Substitutions in an Antibody Fv Directed at a CENP-V/GFA Protein

The starting design was an antibody Fv, with heavy (HC) and light (LC) variable domains, modelled against a bacterial CENP-V/GFA domain-containing protein.

Target sequence: MLMDHHKGSCHCGQVRFEADVDIERITVCNCSICTKKGFLHHRVQPENFRLIAGEDKLATYQFGTMAAKHHFCPTCGVHVFTRPRAAPELYTINVRCVDDVDLNSDKLTFVDFDGRNWDKNVGKLG

Starting design: VH: QVQLQESGPGLVKPSQTLSLTCSFSGFSFSTDHNSIGWIRQPSGKGLEWLAHISWNNGEHYNPSLKSRLTISKDTSKNQVSLKITSVTAADTAVYFCAHMSTLTGHFGYWGQGTLVTVSS VL: DIQMTQSTSSLSASVGDRVTITCRASQSIRSYLNWYQQKPGKAVKLLIYYTDYLRSGVPSRFSGSGSGTDYTLTISSLQQEDFATYFCQQTYRKPYTFGQGTKLEIK

The two are predicted to dock like this:
Amino acid sequence: MLMDHHKGSCHCGQVRFEADVDIERITVCNCSICTKKGFLHHRVQPENFRLIAGEDKLATYQFGTMAAKHHFCPTCGVHVFTRPRAAPELYTINVRCVDDVDLNSDKLTFVDFDGRNWDKNVGKLG
Amino acid sequence: QVQLQESGPGLVKPSQTLSLTCSFSGFSFSTDHNSIGWIRQPSGKGLEWLAHISWNNGEHYNPSLKSRLTISKDTSKNQVSLKITSVTAADTAVYFCAHMSTLTGHFGYWGQGTLVTVSS
Amino acid sequence: DIQMTQSTSSLSASVGDRVTITCRASQSIRSYLNWYQQKPGKAVKLLIYYTDYLRSGVPSRFSGSGSGTDYTLTISSLQQEDFATYFCQQTYRKPYTFGQGTKLEIK
Repeated sequence: MLMDHHKGSCHCGQVRFEADVDIERITVCNCSICTKKGFLHHRVQPENFRLIAGEDKLATYQFGTMAAKHHFCPTCGVHVFTRPRAAPELYTINVRCVDDVDLNSDKLTFVDFDGRNWDKNVGKLG
Repeated sequence: QVQLQESGPGLVKPSQTLSLTCSFSGFSFSTDHNSIGWIRQPSGKGLEWLAHISWNNGEHYNPSLKSRLTISKDTSKNQVSLKITSVTAADTAVYFCAHMSTLTGHFGYWGQGTLVTVSS
Repeated sequence: DIQMTQSTSSLSASVGDRVTITCRASQSIRSYLNWYQQKPGKAVKLLIYYTDYLRSGVPSRFSGSGSGTDYTLTISSLQQEDFATYFCQQTYRKPYTFGQGTKLEIK
């Protein structure tokens, strides 16, 4: 089984990554940070994710329980990937940062997650 | 500043277990995307990656040596250990520990190395 | 396993020369190619990662290039402190393998 190879970046190009992942199911979270930053989630295993450029430029935001780590480019403000609260051993990428994904494609499934009630709903992230 | 220092027995007899320790400072496993790996260099030869252990407790081994290798970490002591069982003269080498960012995959900081000789 | 070959084991050059060291992978490594410098009694230094990204603090006379299976390290104007052994390494697939090294000797 071959996974698709994707390239991505922040807007200014200082933070660049590659990922081997089949992007078909995109999680849309309604929690306060996800609503404000417009992050479209797709999980990726660490061995399938490589940061090509910008590690020394990358900024991290945390809040609340401090369980999740939100990584962004401080120059252009774009959020690129996270260490998610629900699965801190893996990453989620911001699908908006992936160069070759058409968000209007009918191949994509958008799955809502009610992150405002995270404690009640975390088991549904499957 | 990231710093690493290897310690080891110097001399080990054949068939015994080689135990190596890497003491580190300048980063934390618990808050960063850090990995520590072991690389060895036999005399007059190139470098051979052995194993690394990551912040998320992922253990990664060179498949040709996997049955003989165990890597572990002790975050309270800022140490990573490597054990190599059933050693032979072929395991004589300088052993390095090195820091790798799990995000980038390259070894950015290395220790000075410690020589281990396997001899009867 | 991906084998990394540095075809030249030893190379002699003078201060000021342009020096090129080559590295070939047994299969495509998608530019996941690093260059390291080793001097006797010193810690190994990372010079270049992902083919052509120069590590902070490394002099600009060092550069890397290549794609697929063929990669090069170039020193544009050799300095006395550049006497060392240079290793390439792929990190595309485990086990992460190194070339056997190229020793650069200054005439």

All structures and binding outcomes described here were computed, not measured. Numbering is sequential along each chain, and residues without an HC or LC label belong to the target.

The third heavy-chain loop placed HC L103 against F49, L51, F81 and Y91, its backbone hydrogen-bonded to that of L51. HC H33 hydrogen-bonded to H71 and Y91, while HC W55 lay against R83, P88, E89 and Y91. LC Y32, LC Y50 and LC Y53 covered strand residues around E18 and I52, and LC R30 formed a salt bridge with D20. Each candidate was built from, and compared with, the best design so far, called the parent sequence.

1. With HC N34->V and LC T91->D in place, the candidate was predicted to underperform the parent sequence. HC N34 had made no steady contact, whereas the backbone of LC T91 had hydrogen-bonded to R50. An aspartate might seem a natural partner for that arginine, but the candidate could not be placed reliably on the target, and neither substitution could be blamed alone.

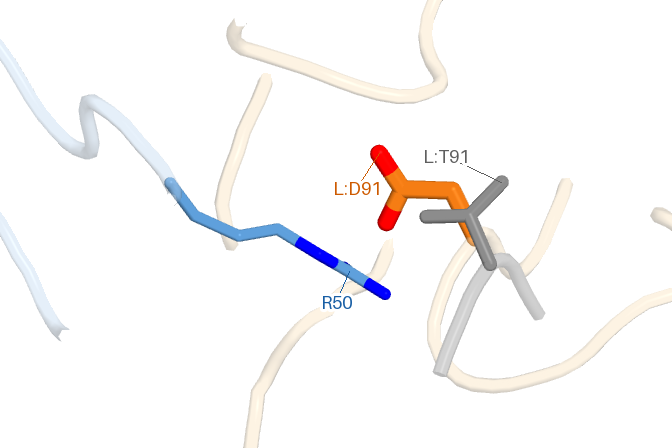
LC T91->D is shown beside R50, with the old side chain gray, the new one orange and the target residue blue. Throughout, dashed lines are the polar contacts of just the one model drawn; some don't hold up in repeat predictions, and the text doesn't count them.

2. When HC G105->L was introduced, predicted binding improved. The glycine had made no lasting contact, but the leucine rested against R50. Arginine has a hydrocarbon stem beneath its charged tip, and covering it probably outweighed the loss of a hydrogen bond from the HC T31 backbone to K69. The substitution was carried forward.

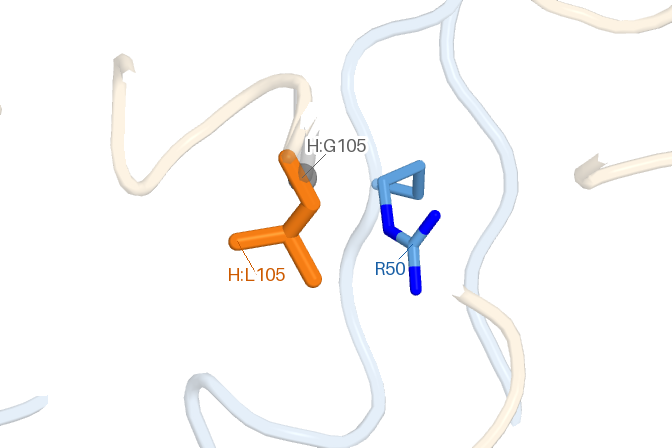
HC G105->L is shown with target residue R50.

3. HC H33->Q, HC L105->A and LC Y32->N were predicted to render the binder far less potent at binding. In the parent sequence, HC H33 had lain against R83 and Y91, HC L105 and LC Y32 had both touched R50, and LC Y32 had hydrogen-bonded to E18. No dependable binding arrangement emerged. Removing the rings and shortening the leucine together may have sacrificed too much packing surface.

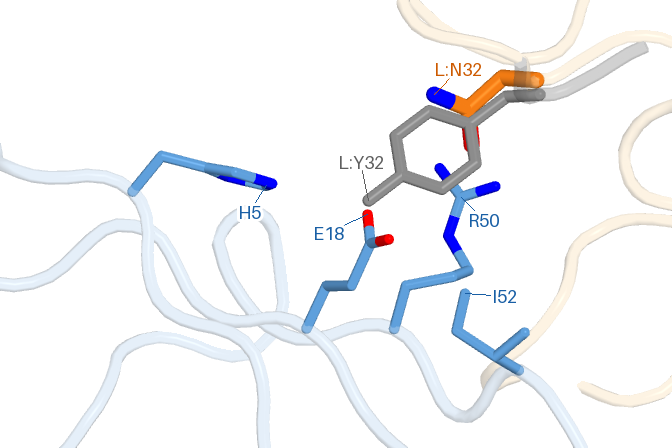
LC Y32->N is shown with H5, E18, R50 and I52, the candidate being overlaid on the earlier design's pose.

4. HC H33->D with HC G58->K pushed computed binding upward. Where the histidine had only leaned on R83 and Y91, the aspartate formed a salt bridge with R83 and a hydrogen bond to Y91. HC position 58 made no steady contact before or after, so the charge pairing was the likelier cause, although it was not tested alone. Both substitutions were kept.

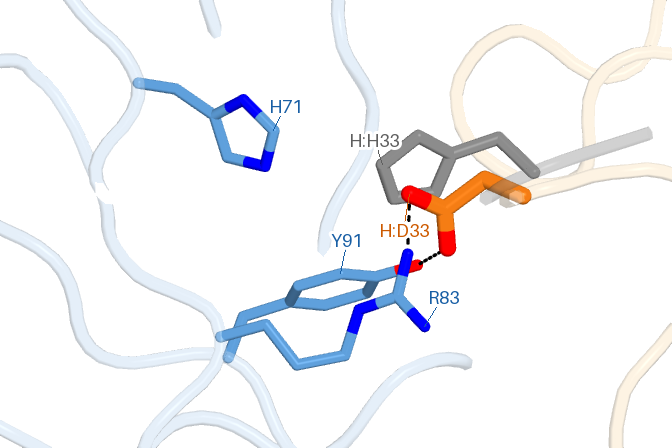
HC H33->D is shown among H71, R83 and Y91.

5. The candidate bearing HC D33->G, HC S35->A and HC W55->Y was predicted to have much lower affinity. Glycine removed the carboxylate that had engaged R83 and Y91, and tyrosine replaced the larger ring that had rested on R83. HC S35 had had no regular target partner. Weakening the hold on R83 was a plausible cause, but the modelled complex was too uncertain to confirm it.

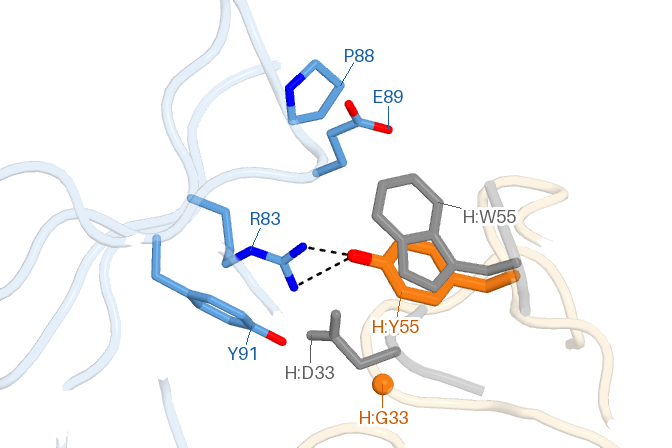
HC W55->Y and HC D33->G are shown with R83, P88, E89 and Y91.

6. With HC D32->N and LC R30->K in place, the binder was expected to fall far short of the parent sequence. HC D32 had formed a salt bridge with K69, while LC R30 had paired with D20 and both hydrogen-bonded to and lain against H5. Asparagine lacks the negative charge, and lysine lacks arginine's flat guanidinium group. Either loss could have mattered, and the candidate found no well-defined position.

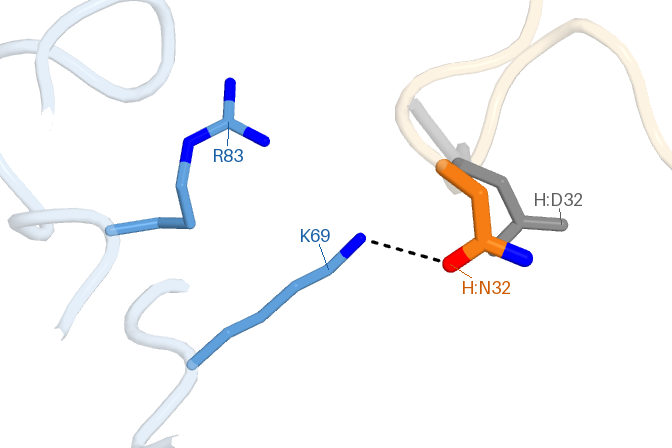
HC D32->N is shown with K69 and R83.

7. When HC M100->L was introduced, modelled binding declined. Neither side chain consistently touched the target, and LC Y53 even gained a hydrogen bond to R16, so the contacts did not explain the result. The flexible methionine may have supported the third heavy-chain loop better than the branched leucine.

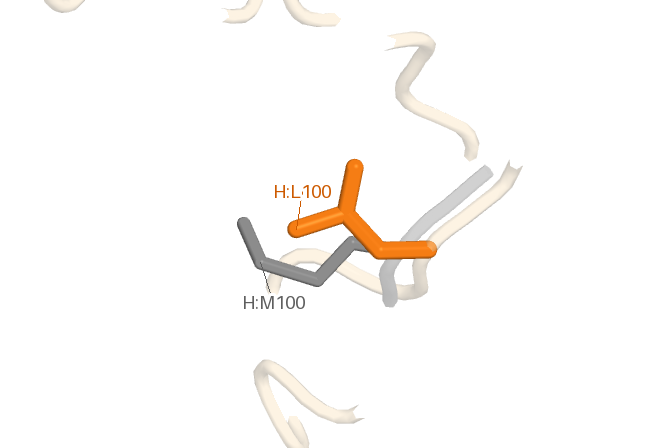
HC M100->L is shown with no target residue close enough to draw.

8. HC D33->E, HC N57->D and LC T91->H were computed to make the binder more potent at binding. The glutamate preserved the salt bridge to R83 and the hydrogen bond to Y91, and the histidine preserved backbone and side-chain hydrogen bonds to R50. HC position 57 still had no steady partner, and HC L103 lost touch with F49. The longer side chains may have reached their partners more comfortably, but no new contact accounted for the gain. All three substitutions entered the parent sequence.

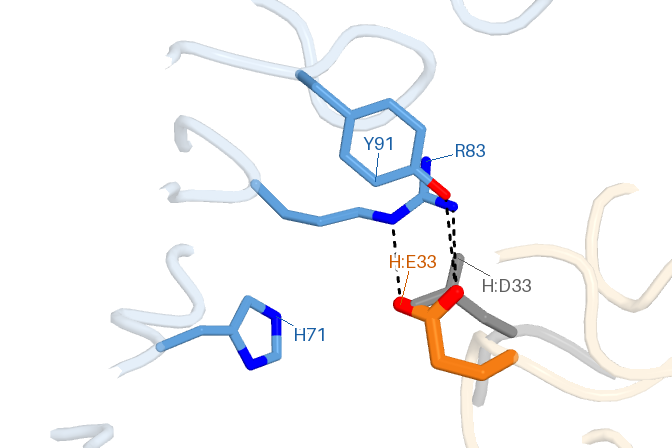
HC D33->E is shown among H71, R83 and Y91.

9. LC R30->Q pushed predicted binding sharply downward. The arginine had held H5 and D20, and without it the binder could not be positioned with confidence. Glutamine can hydrogen-bond but cannot form a salt bridge, which suggested that the charge pairing with D20 mattered. The lysine in candidate 6 hinted that shape mattered too, though it had not been tested alone.

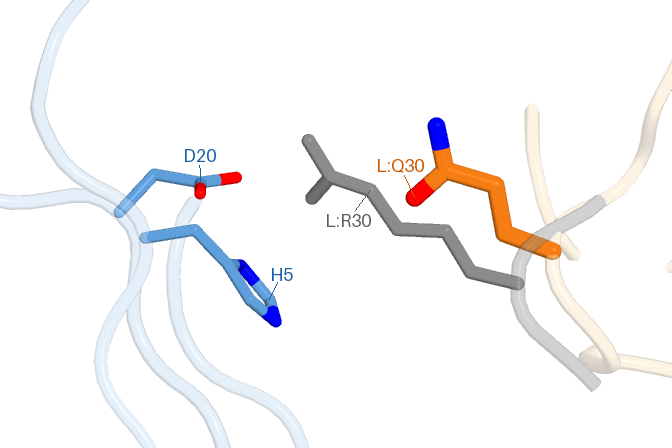
LC R30->Q is shown with H5 and D20.

10. The pair HC W55->Y and HC L105->Y was predicted to be affinity-lowering. Both tyrosines retained the earlier packing, on R83 and R50 respectively, and HC Y55 added hydrogen bonds to R83 and the P88 backbone. Further contacts appeared with H71, E89 and Y91. However, HC D32 lost its salt bridges to K69 and R83 and its packing against K69, which may have cost more than the additions returned.

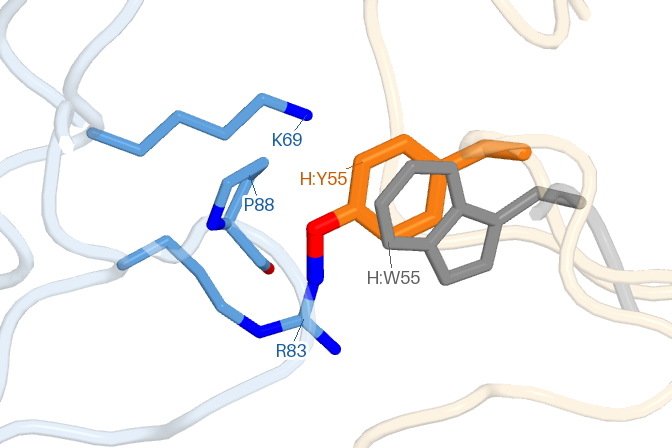
HC W55->Y is shown with K69, R83 and P88.

11. With HC F29->L and HC S35->A in place, the candidate was predicted to outbind the parent sequence. Neither position engaged the target steadily, before or after. The HC T31 backbone regained its hydrogen bond to K69, while HC D32 gave up its packing on K69 and its salt bridge to R83. The benefit was presumably indirect, perhaps a resettling of the first heavy-chain loop. Both substitutions were retained.

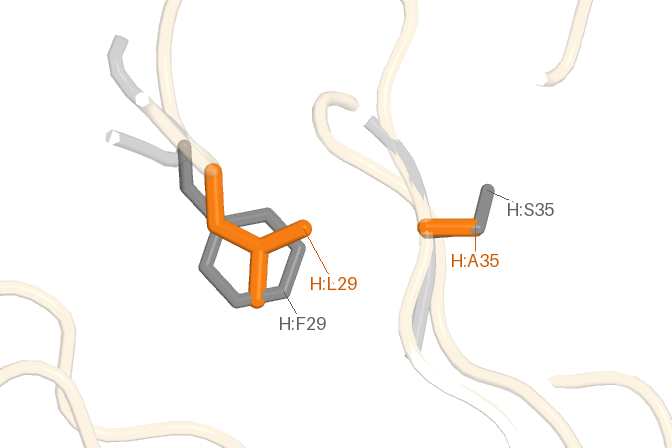
HC F29->L and HC S35->A are shown with no target residue near enough to draw.

12. When HC I36->V, HC W55->Y and LC H91->T were introduced, computed binding declined. HC Y55 lay against R83 and added a hydrogen bond to it, LC T91 kept the bonds to R50, and HC position 36 remained without a steady partner. LC Y53 also gained contact with I52. These contacts offered no explanation, although tyrosine at HC position 55 had again accompanied a decline.

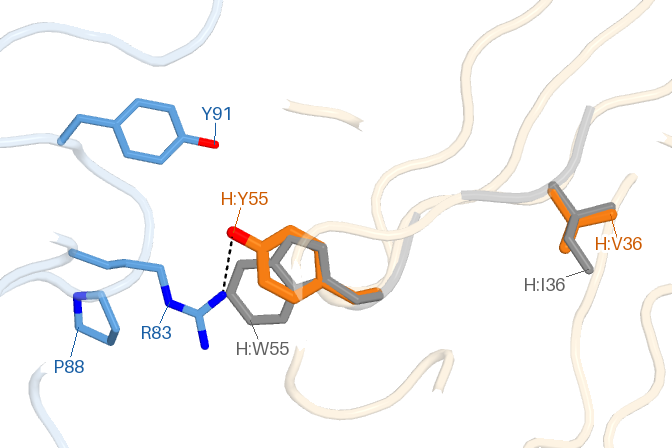
HC W55->Y and HC I36->V are shown with R83, P88 and Y91.

13. HC M100->L with LC H91->T was expected to leave the binder less potent at binding. The threonine hydrogen-bonded to R50 as the histidine had, HC position 100 still lacked a lasting contact, and LC Y53 again met I52. Because HC M100->L had been unfavorable by itself, the decline could not be assigned to the threonine.

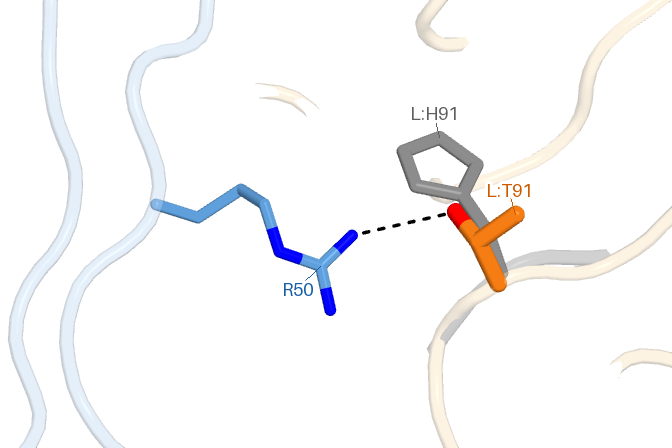
LC H91->T is shown beside R50.

14. HC L103->N with LC Y49->L drove modelled binding steeply downward. The asparagine kept the backbone bond and packing with L51, but traded the leucine's packing against F81 and Y91 for hydrogen bonds to R83 and Y91. HC W55 also came away from R83, despite gains elsewhere at K69 and Y91. The framework residue LC Y49 had only grazed I52, and its replacement made no steady contact. A polar amide on a hydrophobic patch was therefore the more probable cause.

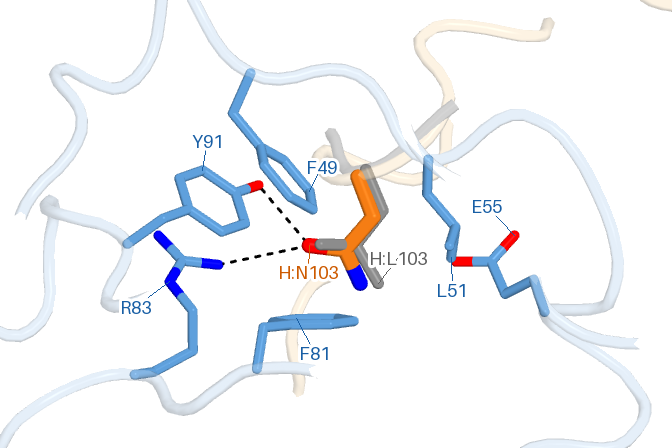
HC L103->N is shown among F49, L51, E55, F81, R83 and Y91.

15. The combination of HC E33->N and LC H91->D was computed to be affinity-lowering. The glutamate had hydrogen-bonded to H71 and lain along R83 in a salt bridge, whereas the shorter, neutral asparagine managed only a hydrogen bond to R83. HC T31 also released K69. A new salt bridge from LC D91 to R50 and added packing at F49 and I52 apparently did not compensate.

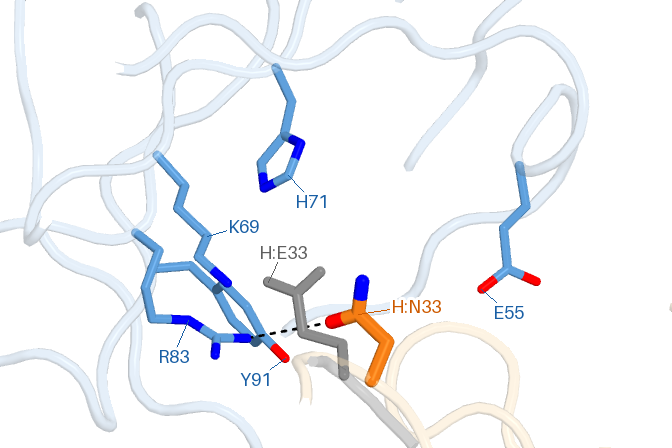
HC E33->N is shown with E55, K69, H71, R83 and Y91.

16. With HC E33->G in place, the candidate was predicted to bind far more weakly than the parent sequence. Glycine kept none of the contacts with H71 and R83, and the bond from HC T31 to K69 was again lost. This substitution isolated the importance of the side chain at HC position 33, and suggested that its removal had also contributed to the outcome of candidate 5.

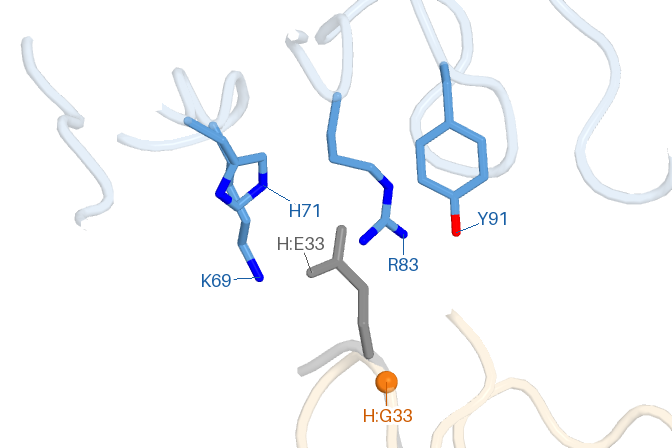
HC E33->G is shown with K69, H71, R83 and Y91.

17. When HC S54->A was introduced, predicted binding held roughly steady. Neither residue made a persistent contact with the target, so the hydroxyl appeared dispensable. The parent sequence was left unchanged.

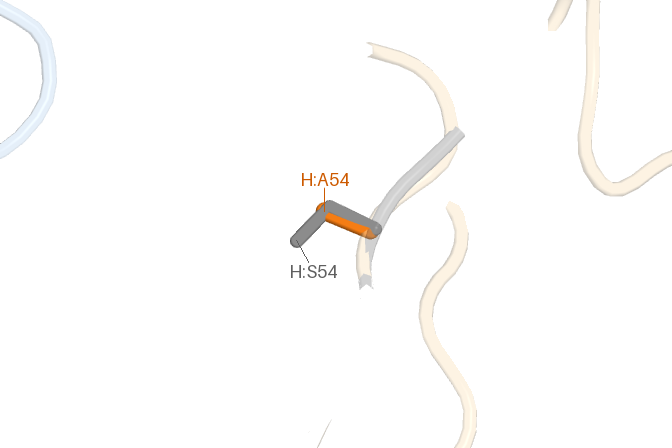
HC S54->A is shown with no target residue close enough to draw.

Candidate 11 was the best design overall. Relative to the start, it carried HC F29->L, HC H33->E, HC S35->A, HC N57->D, HC G58->K, HC G105->L and LC T91->H. Its predicted binding was far better than that of the starting design, although its interface was modelled with only moderate confidence.

Final design: VH: QVQLQESGPGLVKPSQTLSLTCSFSGFSLSTDENAIGWIRQPSGKGLEWLAHISWNDKEHYNPSLKSRLTISKDTSKNQVSLKITSVTAADTAVYFCAHMSTLTLHFGYWGQGTLVTVSS VL: DIQMTQSTSSLSASVGDRVTITCRASQSIRSYLNWYQQKPGKAVKLLIYYTDYLRSGVPSRFSGSGSGTDYTLTISSLQQEDFATYFCQQHYRKPYTFGQGTKLEIK

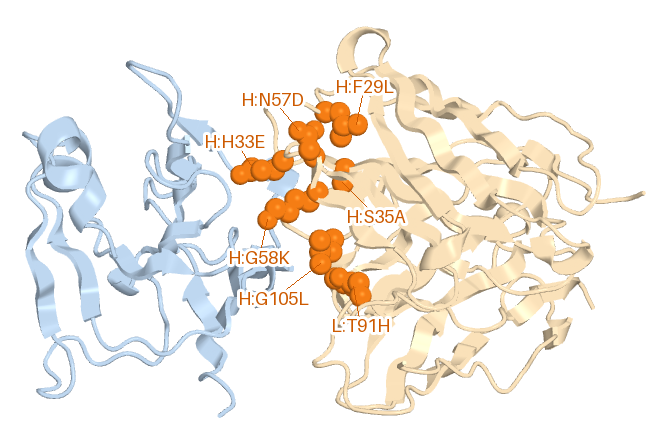
The whole final complex is shown with the target pale blue, the binder pale orange and the side chains that differ from the start as orange spheres.

The predictions favored a hydrophobic center flanked by complementary charges. At the center, they favored leucine at HC position 103 against L51, F81 and Y91, and leucine at HC position 105 against R50. Around it, they favored an acidic side chain at HC position 33 for R83 and arginine at LC position 30 for H5 and D20, each supported by a single substitution. Aspartate at HC position 32 for K69, tryptophan at HC position 55 for R83 and histidine at LC position 91 for R50 were supported only by combined substitutions, as was HC L103. The light-chain tyrosines completed the interface with hydrogen bonds to E18 and R16 and packing around I52. The changes to avoid were neutralizing the charged anchors, making the center polar, trimming aromatic side chains and replacing HC M100 with leucine, even where new hydrogen bonds appeared in exchange.